The target is an HMA (heavy-metal-associated) domain-containing protein from the rosids, a large group of flowering plants, and the sequence used here may be just one domain of it.

Target sequence: MKQKIVIKVQMNCQKCRTKALKVVASANGVNFLGLEGDDKDKVVVIGDGMDAVKLINCLRKKVGHSDIISLGEVEAK

The binder is a nanobody, starting from this sequence: QVQLVESGGALVQPGGSLRLSCAASGFTLKGRVVRWYRQAPGKEREWVAGMAILVGDTSYEDSVKGRFTISRDDARNTVYLQMNSLKPEDTAVYYCNVGGYLDYWGQGTQVTVSS

Predicted structure:
């Protein structure tokens, strides 16, 4: 069963957005990543067996203030 | 029609090179993580390499580092695996896997490295 995590990240430049995406891309179990929201301040992550706590801590350390907006299971479409 | 098709597998001699292609149609690779796997006869399927399409980050299994390179062509919605310095132990069916809400698998392409 896949998880979907939406993380709001304080990132106010393209370099910061790229850094956030690279942090996410390096995490275990990630199958999809993207940016959402009017300000492109939400990182959407889909994957299997992801550690949401480890991921948000890594974003906070390397990028900036980060909060999990939603975390849930994703059904196949 | 959603389709994921590998191609480029062939018979080559040790030390040779091949380029595999994984072409997606009916859906975009954008945002997805694309992975190459391989399966030799009588063995479990093993991960070989991966790319996060949105940012271009790549990763490789230790035994192929420096020999295999994953790349992409966004305009053709295609991912490649360049295989250099091929060894007999690289003989396998190579599969492309595309992650997302649904995972897609190609049919596989046979690579045989033999003198």

The site spans a helix carrying the target's L21 and K22, a loop at V30, and the strand that runs on through N31, F32 and L33. It also takes in K2 and I46 on other strands and the tail around V74. The nanobody's CDR1 loop pairs with the strand, CDR2 meets the helix, and CDR3 reaches toward the tail. Residues are numbered sequentially along each chain, without an antibody numbering scheme.

Every structure and outcome here is computed, reflecting how a prediction model sees the interface rather than anything measured in a lab. Each mutant is made from, and compared with, the best design so far, called the working design.

The first mutant is G100S, in CDR3, where the glycine only grazes the target's K2, N31, F32 and I46. Predicted binding is greatly reduced. Serine brushes the same residues, while the salt bridge from the binder's D57 to the target's K22 disappears. Even a small side chain here may shift how the whole nanobody sits.

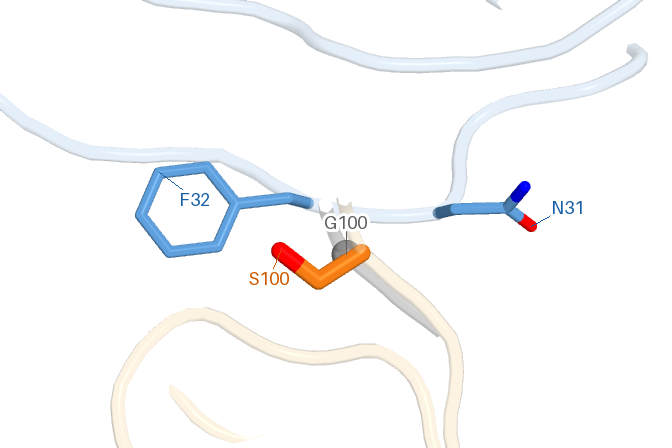
G100S near the target's N31 and F32, with the old side chain in gray, the new one in orange and target residues in blue. The close-ups each come from a single predicted structure, whose polar contacts are dashed; a bond that most other predictions lack is treated as absent in the text.

G31A changes a CDR1 glycine that makes a backbone-to-backbone hydrogen bond with the target's L33. This mutant underperforms in silico. Alanine keeps the bond and adds contact with the target's F32, but the binder's V55 loses its packing against K22 on the helix. The methyl group seems to offer too little to make up for that.

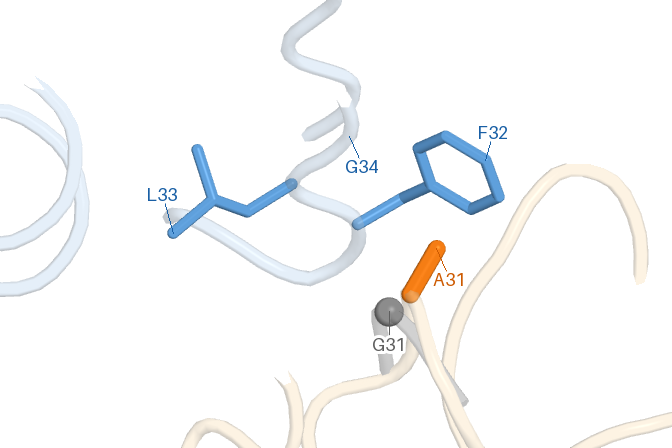
G31A with the target's F32, L33 and G34.

G31L puts a larger hydrophobic side chain on the same backbone partner of the target's L33. It comes out behind in the prediction. Leucine also preserves the hydrogen bond and leans on the target's F32. The contacts don't explain the drop, but they suggest that nonpolar contact with that ring is not enough by itself.

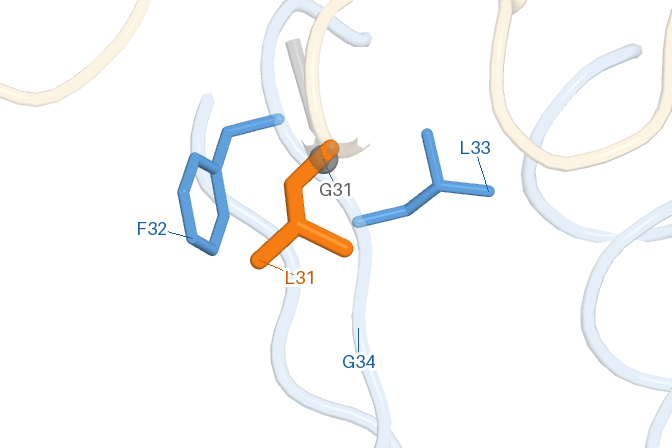
G31L beside the target's F32, L33 and G34.

G100E brings an acid to the glycine that lies lightly against the target's K2, N31, F32 and I46. The mutant is expected to be a much weaker binder, and the model cannot place it reliably. Glutamate could in principle pair with K2, but there may be no room for it.

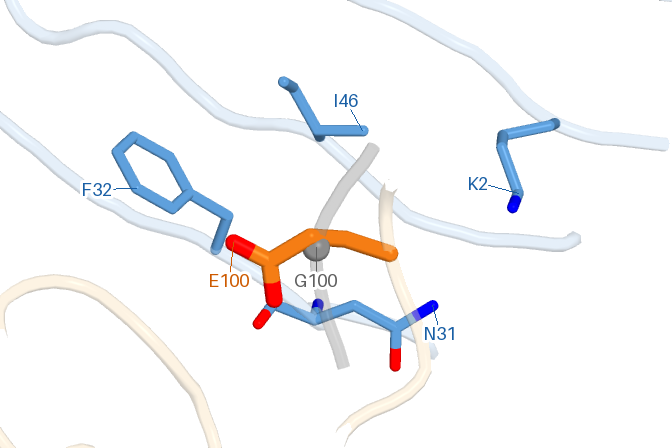
G100E with the target's K2, N31, F32 and I46.

In CDR2, L54S replaces a leucine that rests against L21 on the target's helix. The edit is predicted to impair binding severely, and no trustworthy binding mode emerges. Serine is short and polar, so it probably leaves the hydrophobic surface of L21 uncovered.

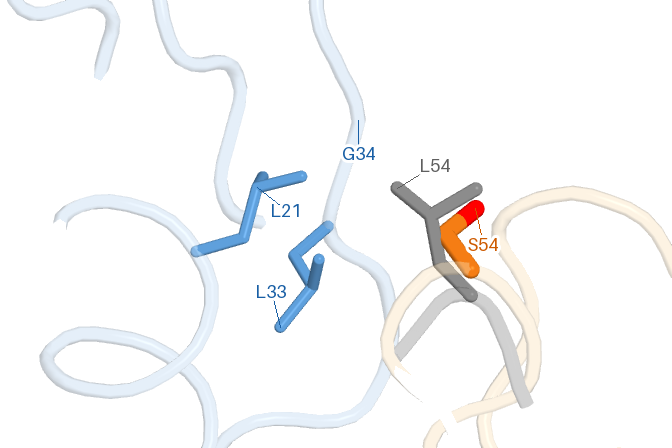
L54S near the target's L21, L33 and G34.

Next door, V55K swaps out a valine nestled against the target's L21 and K22. This mutant falls far behind in the prediction, with its position on the target uncertain. Lysine likely gives up compact nonpolar packing while bringing a positive charge close to that of K22.

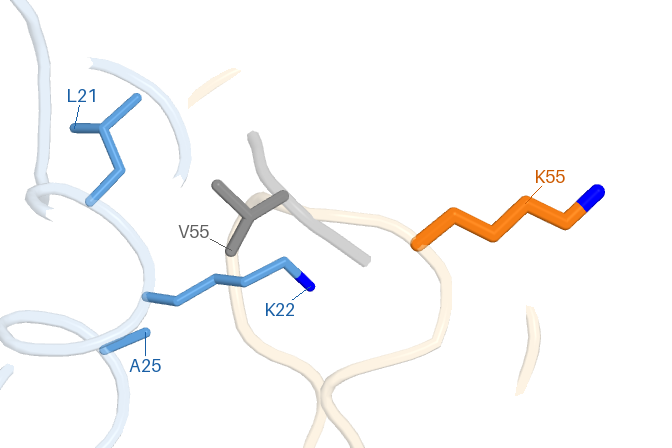
V55K laid onto the earlier design's pose, with the target's L21, K22 and A25.

G99S alters another CDR3 glycine, one in only glancing contact with the target's N31. Predicted binding is reduced. Serine sits more firmly against N31, yet no hydrogen bond appears between them. The cost may come from placing a hydroxyl there without a partner, or from losing glycine's backbone freedom.

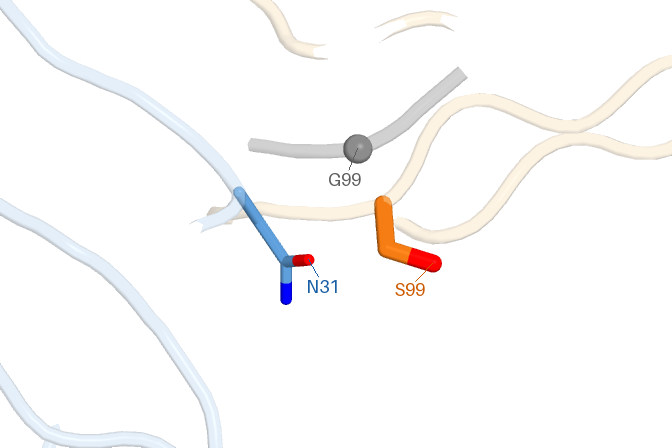
G99S next to the target's N31.

Y101D replaces the CDR3 tyrosine that lies against the target's I46 and V74. The mutant underperforms badly in silico. Aspartate merely skims the target's K2, I46, E75, A76 and K77, and the binder's D57 loses its salt bridge to K22. Despite the lysines nearby, a small acid appears to be a poor substitute for a ring covering a hydrophobic patch.

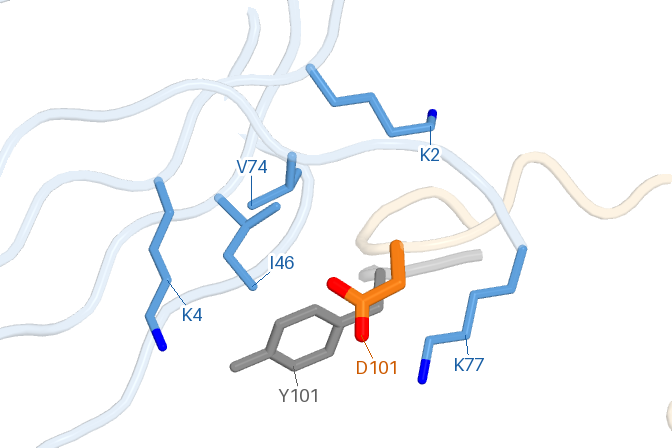
Y101D among the target's K2, K4, I46, V74 and K77.

V33I adds one carbon to a CDR1 valine that fits against the target's V30 and N31 and shares a backbone hydrogen bond with N31. A weaker binder is expected. Isoleucine retains these interactions, and the binder's L54 even gains contact with the target's G34. Nothing in the contacts accounts for the loss, though the extra bulk may strain a snug fit.

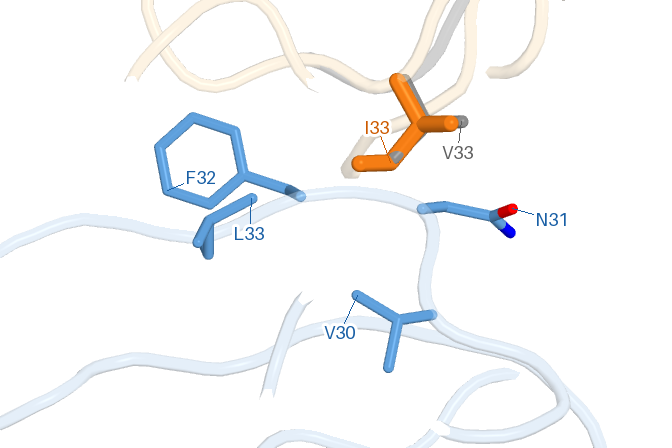
V33I with the target's V30, N31, F32 and L33.

G100N tries a neutral amide at the glycine loosely bordered by the target's K2, N31, F32 and I46. Predicted binding drops sharply, and the model settles on no dependable arrangement. Since uncharged and acidic side chains both fare poorly here, space or backbone shape is a likelier problem than charge.

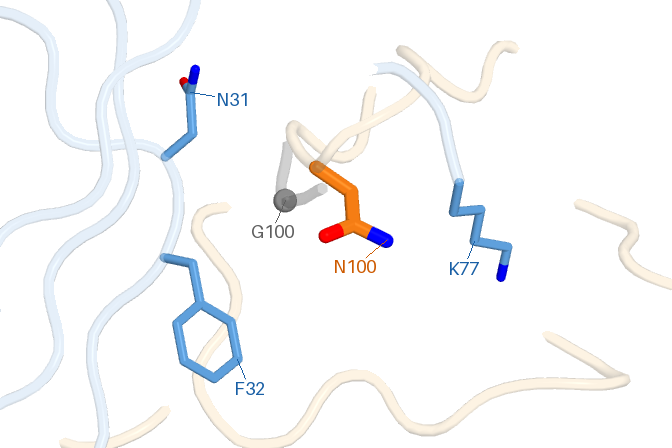
G100N near the target's N31, F32 and K77.

L54I exchanges the leucine touching the target's L21 for its isomer. This mutant outperforms the working design in silico and takes its place. Isoleucine keeps the contact with L21 and also reaches the target's L33. Branching closer to the backbone seems to let it bridge helix and strand, while supplying the hydrophobic surface that serine lacked.

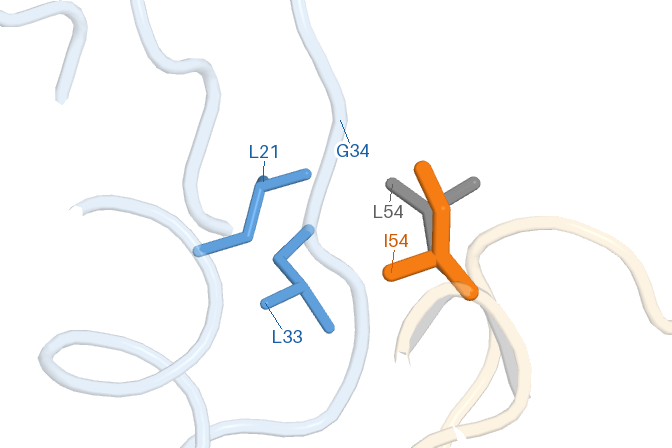
L54I with the target's L21, L33 and G34.

R35A shortens a binder arginine that hydrogen bonds to the target's N31 and to the backbone of V30. The prediction puts it far behind the working design and gives no reliable placement. Alanine has neither the reach nor the donor groups for those bonds, which probably help hold the nanobody in register.

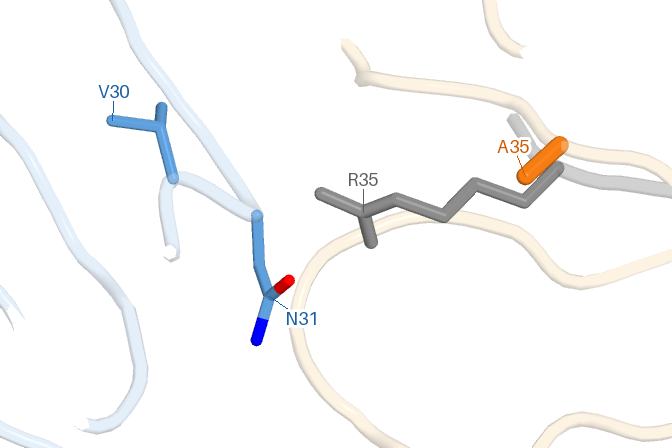
R35A laid onto the earlier design's pose, with the target's V30 and N31.

G31R returns to the glycine whose backbone bonds with the target's L33. Predicted binding is improved, and the edit joins L54I in the working design. Arginine keeps the backbone bond, lies along the target's F32 and forms a salt bridge with E36. Alanine and leucine touched F32 too, so the likely advantage is a positive charge on a chain long enough to reach the acid.

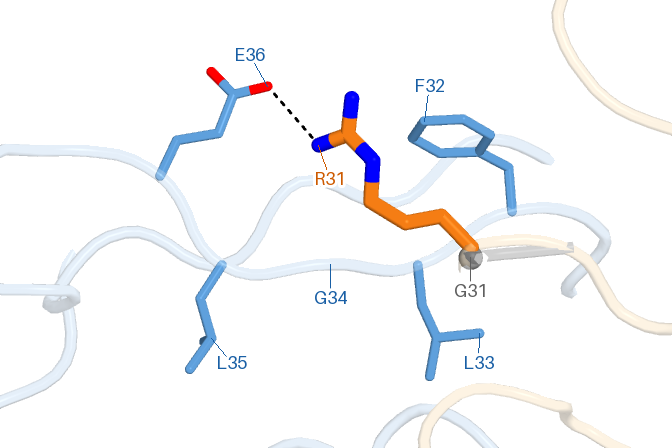
G31R alongside the target's F32, L33, G34, L35 and E36.

Y101Q replaces the tyrosine that covers the target's I46 and V74 and, in the current working design, also hydrogen bonds to K4. Binding is predicted to suffer heavily, and the model is unsure where the mutant sits. Glutamine can form hydrogen bonds but has no broad ring. Together with the aspartate result, this suggests that polar groups alone cannot do the tyrosine's job.

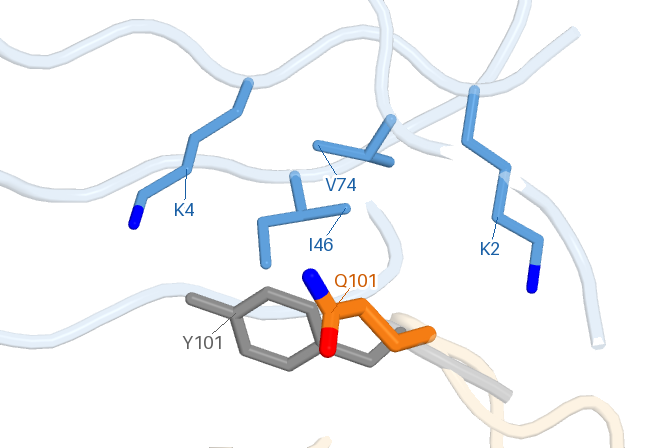
Y101Q with the target's K2, K4, I46 and V74.

G100D changes the glycine whose backbone now makes a hydrogen bond to the target's K2. The mutant is expected to bind far more weakly. Aspartate presses against the target's N31, the backbone bond is gone, and the binder's D103 loses its own salt bridge with K2. Making room for a side chain apparently pulls CDR3 away from that lysine.

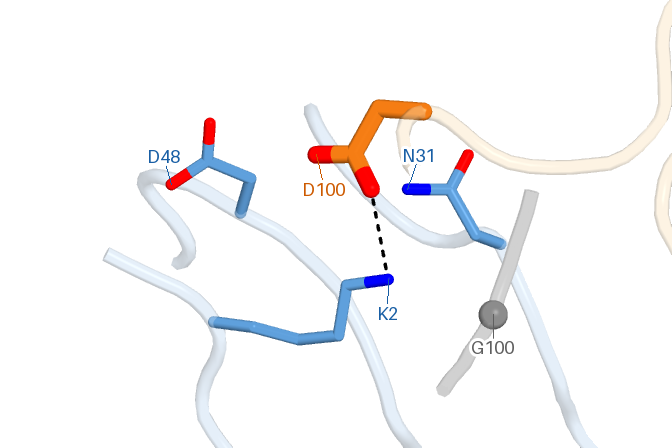
G100D with the old binder laid onto the new pose, showing the target's K2, N31 and D48.

V33L puts leucine in place of the valine that meets the target's V30 and N31 and pairs with N31 through its backbone. It comes out far behind in the prediction. The same contacts persist, so they offer no explanation. Both larger residues tried here do worse, which hints that the space suits valine's size, and leucine's different branching may fit even less well than isoleucine's.

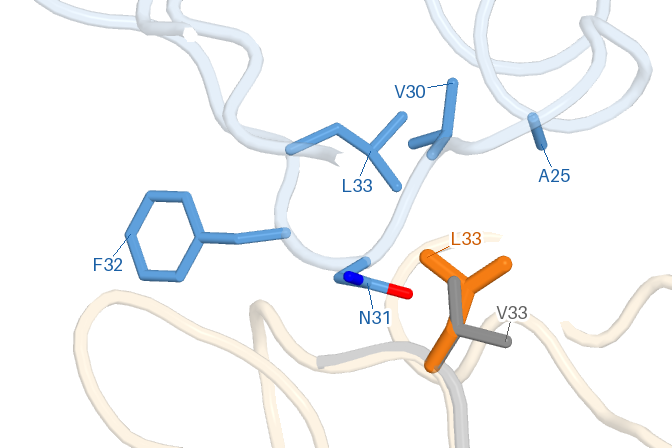
V33L with the target's A25, V30, N31, F32 and L33.

The best design overall is G31R+L54I. It comes out far ahead of the start in the prediction, and its interface is modelled with confidence.

Final sequence: QVQLVESGGALVQPGGSLRLSCAASGFTLKRRVVRWYRQAPGKEREWVAGMAIIVGDTSYEDSVKGRFTISRDDARNTVYLQMNSLKPEDTAVYYCNVGGYLDYWGQGTQVTVSS

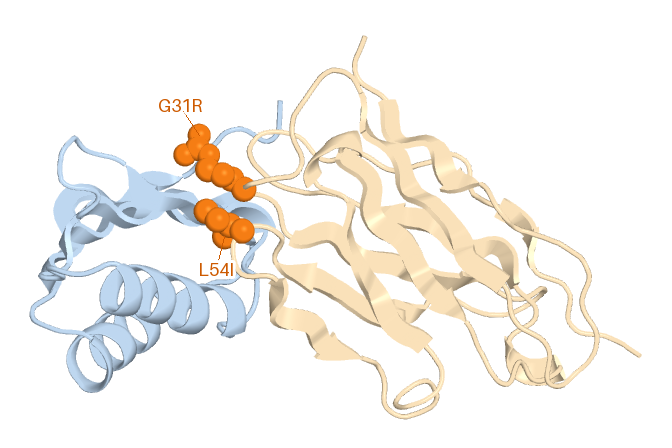
The whole final complex, with the target in pale blue, the binder in pale orange and the side chains that differ from the start as orange spheres.

Along the target's strand, the predictions favor backbone pairing from binder positions 31 and 33, with side chains matched to their surroundings. That means arginine at 31 to reach the target's E36, a compact valine at 33, and arginine at 35 to bond with the target's V30 and N31. At the helix they favor branched hydrophobic residues, with isoleucine at 54 spanning the target's L21 and L33 and valine at 55 beside it. In CDR3 they favor glycines at 99 and 100, followed by a tyrosine at 101 that covers the target's I46 and V74 and bonds to K4. The binder's D57 and D103 pair with the target's K22 and K2 in the final model, though neither was edited.

The predictions argue against side chains at binder position 100, serine at 99, extra bulk at 33, purely nonpolar additions at 31, and trimming the arginine at 35. They also disfavor replacing the hydrophobic surface at 54, 55 or 101 with polar or charged groups.